# Minibinder edits against a Bacillales N-acetyltransferase domain-containing protein

Target sequence: MEASFPPSEFRTYEGQRALLAAPRYRLITERESESGLSAFMAVWEFPEFRFVEHFAVVPAMRGRGLGERLLKSYLEKSPGLVLLEVEPPDSEWPRRRIGFYERLGFTLNPYPYAQPPLRVGQSALPLHIMSYPGLLEERQFAFFKETVFRVVYKVL

Starting binder sequence: SSEEEEEEFLVRQARRILRPIKYAVRSGADDSTIELLMMLLDMVIDMMEKKGFFPDIIFFFPQ

This is the structural model for those sequences.
């Protein structure tokens, strides 16, 4: 539900906190004319931050820097805070992924975090939050978590 | 409106594919599985484009 107040009524509610704007959901893609989709990034754009929900490159297109270029282009064009979830750096694959994001200017945050179950019967998944262009303050992290759990995961 | 309902339906279909892709990548599924899922997503994006919903278009979700 978007802000439903007419502009004139909005102006008469002095001191009223700005109504929560409906988040935008962007599906940013790279497509080749003959091979189709090669990469995509699905992003929730809230007023206070952007949350990268999905980010993938077709396996045949890996190693060409396509993912790096797609994310870098997005960061350059979209000012403000960008956040994403990563697996803990407990093994080689997650460590490589974290290194990829760090090279692009993301920072691993120290706050405990677990993704809510995506399907019935699954348990919460321990993850970490990375943020661009720098660390989150504790208050920012709490706001991010409450917003994403409510809007994206629909568990609040 | 029926256009809003249609857009919501197409977005829902795309998201039904995005989550399996996330699972496949996270769990280390073979490349052919990921490629098949990406082809399915490409089909949904094509349907969106035919309806005037372009891949880089902003989707609005009700709260």

The site lay mainly on the target's strands. The 63-residue binder's two helices covered target Leu37, Phe40 and His54 and reached Pro59, while its short strand ran beside target Tyr25. All structures and effects on binding were computed, not measured. Each mutant was compared with the baseline, the best design up to that point.

## 1. Binder positions 41, 60 and 63

The mutant with tryptophan in place of Leu41, glycine in place of Phe60 and phenylalanine in place of Gln63 was predicted to lose affinity. It could not be placed reliably on the target. Leu41 had rested against target Leu37 and Phe40, Phe60 had grazed target Pro23 and Arg24, and Gln63 had hydrogen-bonded to the target's Ala21 backbone. Tryptophan may have been too bulky, but no edit was isolated.

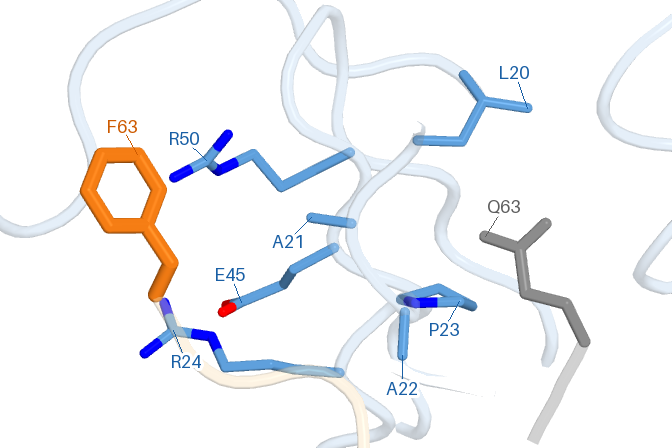
Phenylalanine in place of Gln63, overlaid on the earlier pose near target Ala21 and Pro23, with the old side chain gray, the new one orange and target residues blue. Throughout, dashed lines are the polar contacts of just the one model drawn; the text goes by what most predictions agree on, which may be fewer bonds.

## 2. Binder position 51

With arginine in place of Lys51, binding was likely to be comparable. Neither side chain at this second-helix position touched the target consistently, and the positive charge was conserved.

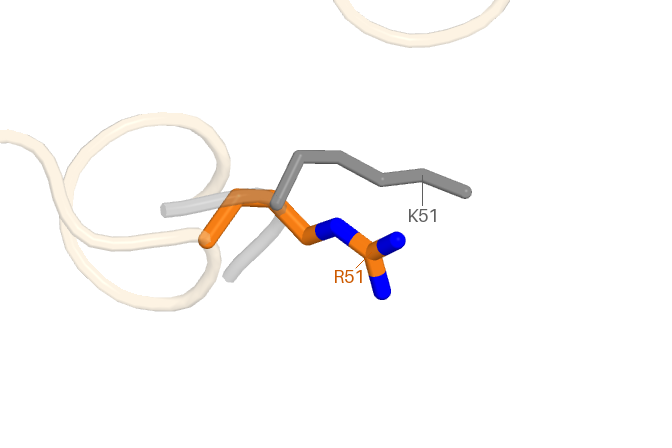
Arginine in place of Lys51, with no target residue close enough to draw.

## 3. Binder positions 26 and 55

Lysine in place of Arg26 and methionine in place of Pro55 were modeled together and appeared to impair binding. No dependable pose emerged. Binder Arg26 had lain against target Leu125, while Pro55 had only brushed target Leu27 and Thr29. Losing proline's rigidity may have loosened the binder's loop, though either edit could have been responsible.

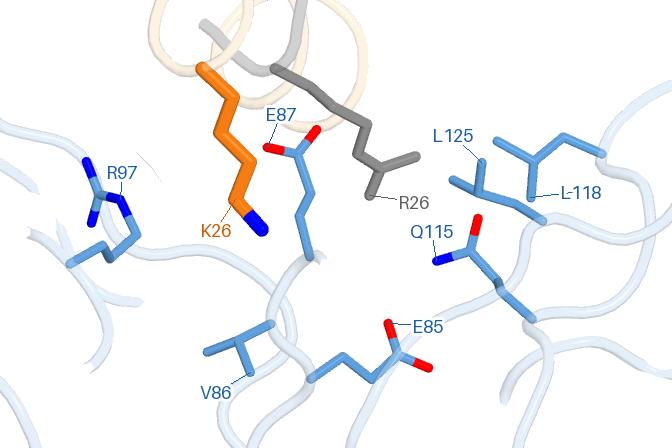
Lysine in place of Arg26, near target Glu87, Leu118 and Leu125.

## 4. Binder position 61

The mutant with tyrosine in place of Phe61 was predicted to keep its affinity. The ring, near the binder's C-terminus, still met target Trp44 but left target Tyr25, so the added hydroxyl brought no evident benefit.

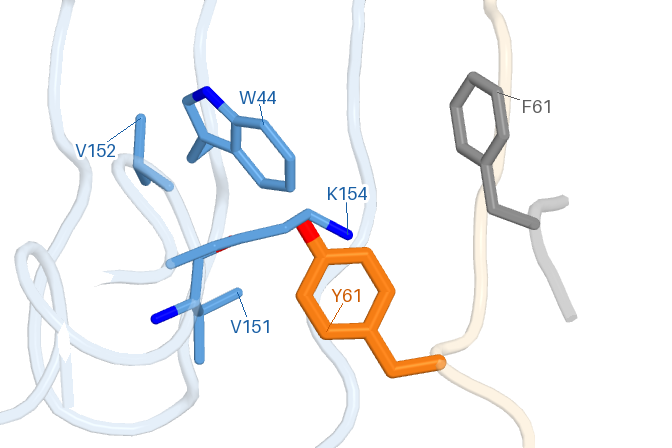
Tyrosine in place of Phe61 beside target Trp44, with the old binder overlaid on the new pose.

## 5. Binder position 31

With isoleucine in place of Asp31, binding was expected to be similar. This second-helix position kept its contact with target Pro59 but lost a salt bridge to target Arg62. The binder shifted, and new contacts, including a salt bridge from its Arg19 to target Glu53, may have compensated.

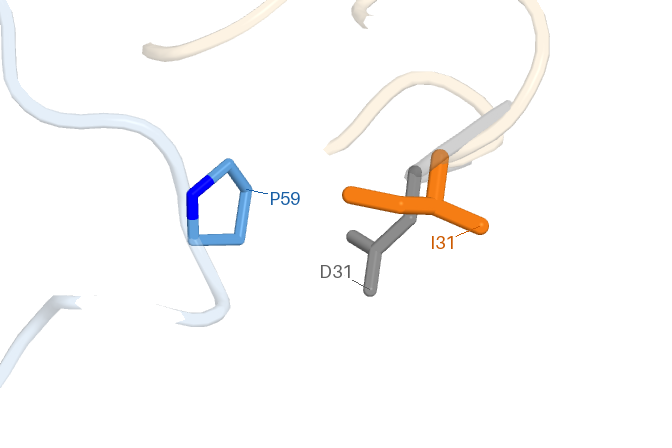
Isoleucine in place of Asp31 beside target Pro59, with the old binder overlaid on the new pose.

## 6. Binder positions 35 and 59

Histidine in place of Glu35 and aspartate in place of Phe59 appeared to leave modeled binding unaffected. Position 35 let go of target Pro59. On the binder's strand, position 59 traded packing and a backbone hydrogen bond with target Tyr25 for a salt bridge to target Arg26, as the pose shifted.

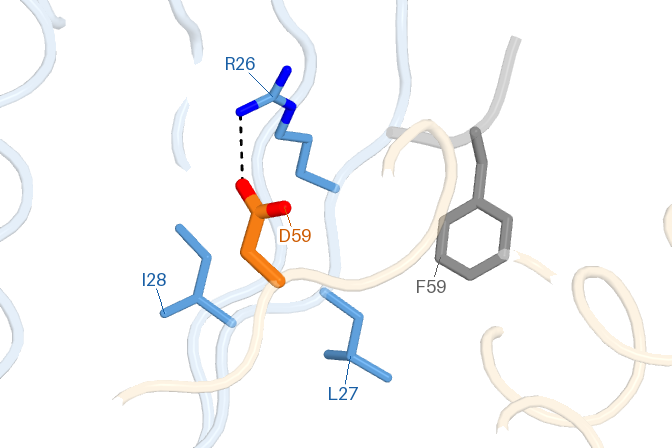
Aspartate in place of Phe59 near target Arg26 and Leu27, with the old binder overlaid on the new pose.

## 7. Binder positions 49 and 61

The mutant with arginine in place of Glu49 and tyrosine in place of Phe61 was predicted to retain its affinity. A salt bridge to target Arg31 gave way to contact between like charges, and Tyr61 merely grazed target Ala22, leaving target Tyr25 and Trp44. The contacts did not explain this tolerance.

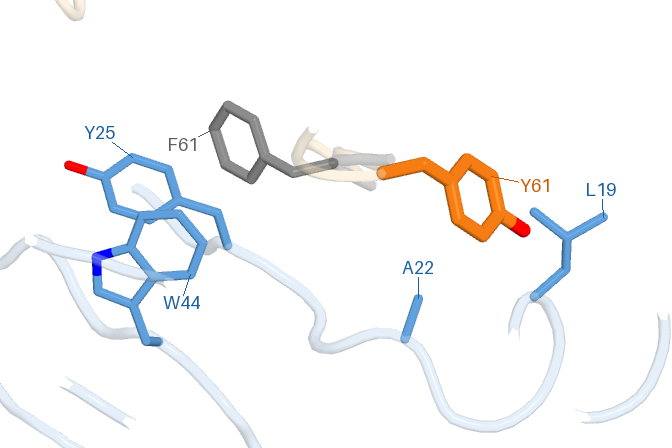
Tyrosine in place of Phe61, near target Ala22, Tyr25 and Trp44.

## 8. Binder position 34

With valine in place of Ile34, binding was likely to be comparable. The shorter branched side chain still reached target Pro59. Elsewhere, a backbone hydrogen bond from binder Phe59 to target Tyr25 was exchanged for one from binder Pro55 to target Leu27.

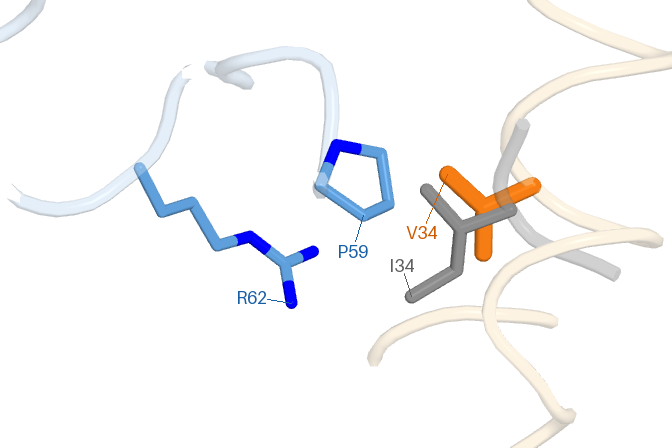
Valine in place of Ile34, near target Pro59 and Arg62.

## 9. Binder position 38

Phenylalanine in place of Met38 was modeled and appeared to enhance binding greatly. From the middle of the second helix, methionine had touched target Leu37, Phe40 and Val58. The ring kept these and added target Ala56 and Val57, probably filling the hydrophobic hollow more completely. This mutant became the baseline.

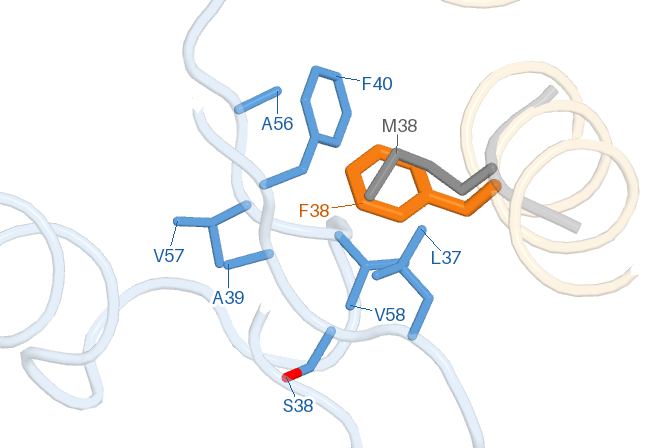
Phenylalanine in place of Met38, among target Leu37, Phe40, Ala56, Val57 and Val58.

## 10. Binder positions 7 and 11

The mutant with aspartate in place of Glu7 and tryptophan in place of Val11 was predicted to gain affinity. Neither original first-helix residue had a lasting target contact, nor did Asp7, but Trp11 reached target Tyr25 and Leu27. The large ring was the likelier cause, although it was not tested alone. Both edits were carried forward.

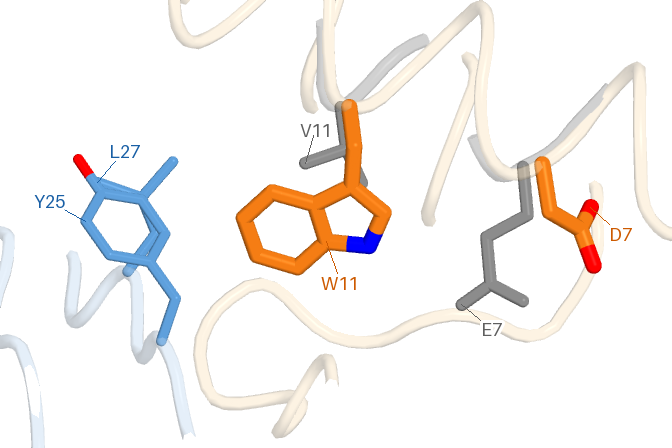
Tryptophan in place of Val11 and aspartate in place of Glu7, with target Tyr25 and Leu27.

## 11. Binder position 41

With serine in place of Leu41, binding was likely to be much poorer. Leucine had packed against target Leu37 and Phe40, whereas serine scarcely reached Leu37. The small polar side chain probably left a gap in the hydrophobic center of the interface.

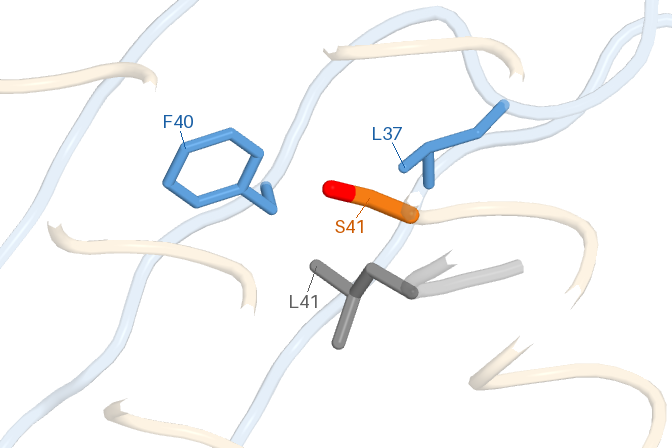
Serine in place of Leu41, near target Leu37 and Phe40.

## 12. Binder positions 23, 42 and 49

Leucine in place of Tyr23, isoleucine in place of Asp42 and aspartate in place of Glu49 appeared to impair modeled binding severely. The pose became uncertain. Tyr23 had only skimmed target Leu118, but Asp42 and Glu49 had both formed salt bridges with target Arg31, and Asp42 had hydrogen-bonded to the target's Leu37 backbone. Isoleucine's side chain could do neither, making it a plausible but unproven cause.

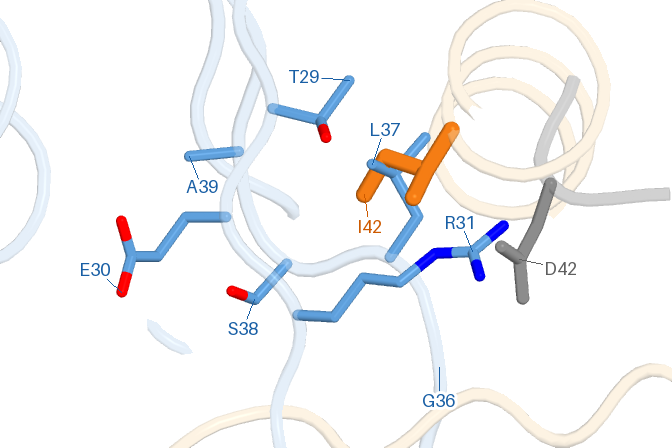
Isoleucine in place of Asp42, overlaid on the earlier pose near target Arg31, Gly36 and Leu37.

## 13. Binder position 18

The mutant with tryptophan in place of Leu18 was predicted to lose much of its affinity. Leucine, on the first helix, had fitted against target Phe40 and His54. With tryptophan the model found no convincing pose, suggesting too little room for a bulky, rigid ring.

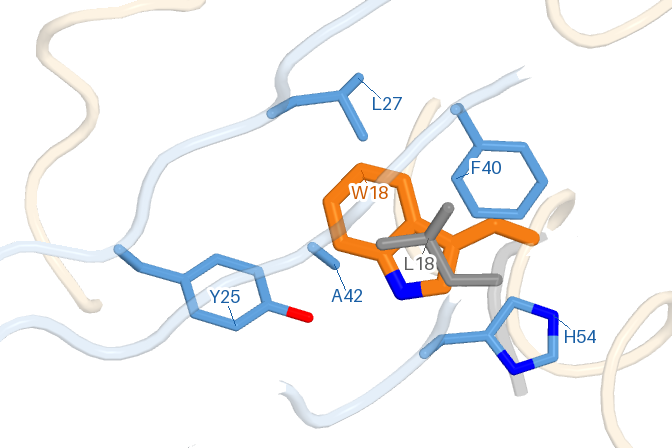
Tryptophan in place of Leu18, near target Leu27, Phe40 and His54.

## 14. Binder positions 18, 19 and 58

With methionine in place of Leu18, glutamine in place of Arg19 and threonine in place of Ile58, binding was expected to be better. Flexible Met18 kept target Phe40 and His54 and added target Leu27 and Ala42. Gln19 settled against target His54 and Leu118, which arginine had only brushed. Thr58 kept target Arg24 but lost target Arg26. Closer first-helix packing may explain the gain, though no edit was isolated. All three joined the baseline.

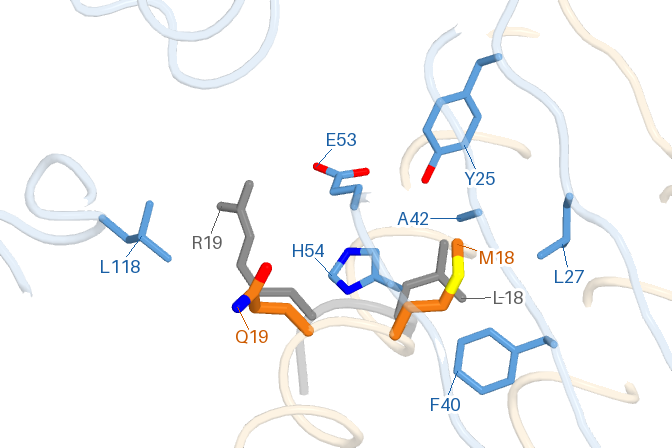
Methionine in place of Leu18 and glutamine in place of Arg19, near target Leu27, Phe40, Ala42, His54 and Leu118.

## 15. Binder positions 56 and 62

Glutamine in place of Asp56 and isoleucine in place of Pro62 appeared to leave modeled binding unchanged. Neutral Gln56, in a loop, gave up the salt bridge to target Arg26 but lay against that residue and target Arg24. Position 62 had no stable contact before or after.

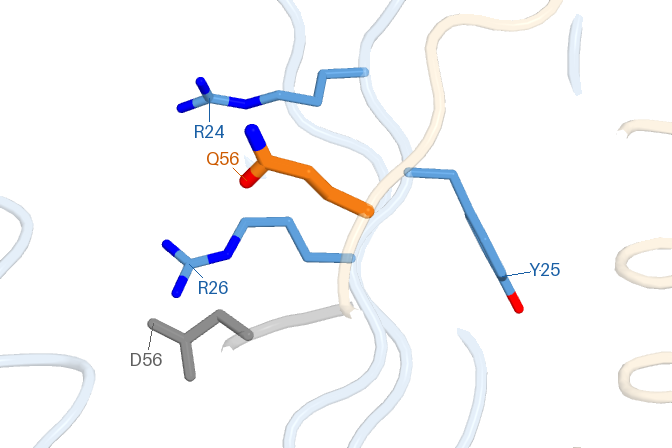
Glutamine in place of Asp56 near target Arg24 and Arg26, with the old binder overlaid on the new pose.

## 16. Binder position 56

The mutant with only glutamine in place of Asp56 was predicted to keep its affinity. The binder shifted, and Gln56 left target Arg26 to hydrogen-bond with target Thr29. The salt bridge again seemed dispensable.

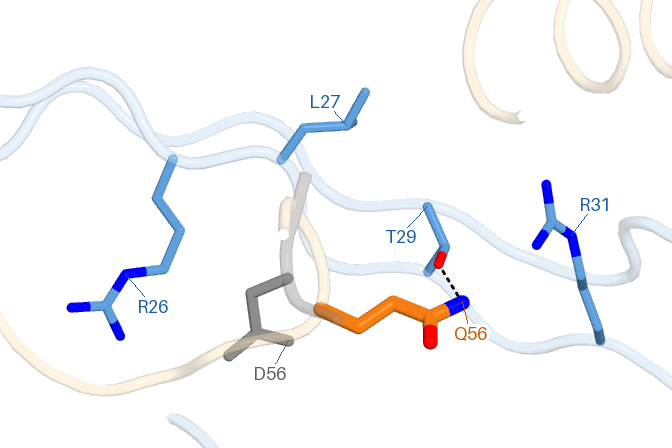
Glutamine in place of Asp56, near target Arg26 and Thr29.

## 17. Binder positions 19 and 41

With leucine in place of Gln19 and glutamine in place of Leu41, binding was likely to be far poorer. No reliable pose remained. Gln19 had met target His54 and Leu118, and Leu41 had met target Leu37 and Phe40. A polar residue on that hydrophobic patch echoed the serine mutant, although Leu19 may have contributed.

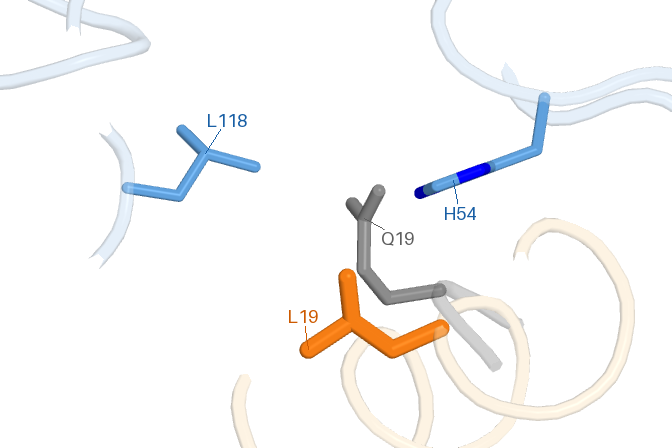
Leucine in place of Gln19, overlaid on the earlier pose near target His54 and Leu118.

## What the predictions favored

The best design was mutant 14, which carried Asp7, Trp11, Met18, Gln19, Phe38 and Thr58. It had a confidently modeled interface and was predicted to bind far better than the starting binder.

Final binder sequence: SSEEEEDEFLWRQARRIMQPIKYAVRSGADDSTIELLFMLLDMVIDMMEKKGFFPDITFFFPQ

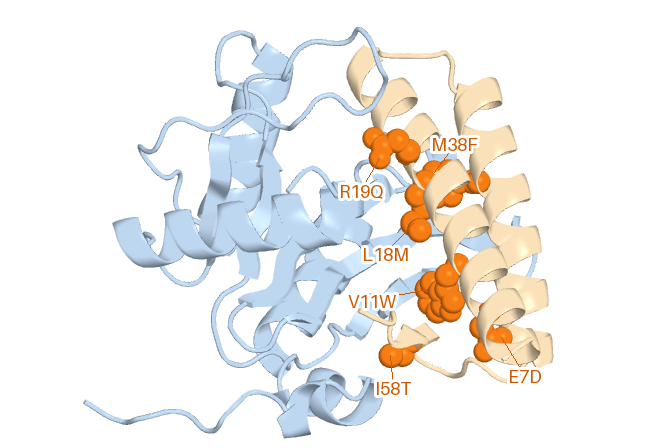
The final complex, with the target pale blue, the binder pale orange and side chains that differ from the start as orange spheres.

The predictions favored well-fitted hydrophobic side chains over the target's strands: phenylalanine at binder position 38, leucine at 41 against target Leu37 and Phe40, and a flexible or moderately sized residue, such as methionine, at 18. Tryptophan at 11, over target Tyr25 and Leu27, and glutamine at 19 were favored alongside other edits. Asp42, facing target Arg31, appeared worth keeping, whereas the salt bridges from binder positions 31, 49 and 56 seemed individually replaceable.

The clearest things to avoid were tryptophan at 18 and a small polar residue at 41. Every mutant that replaced Leu41 was predicted to bind less well.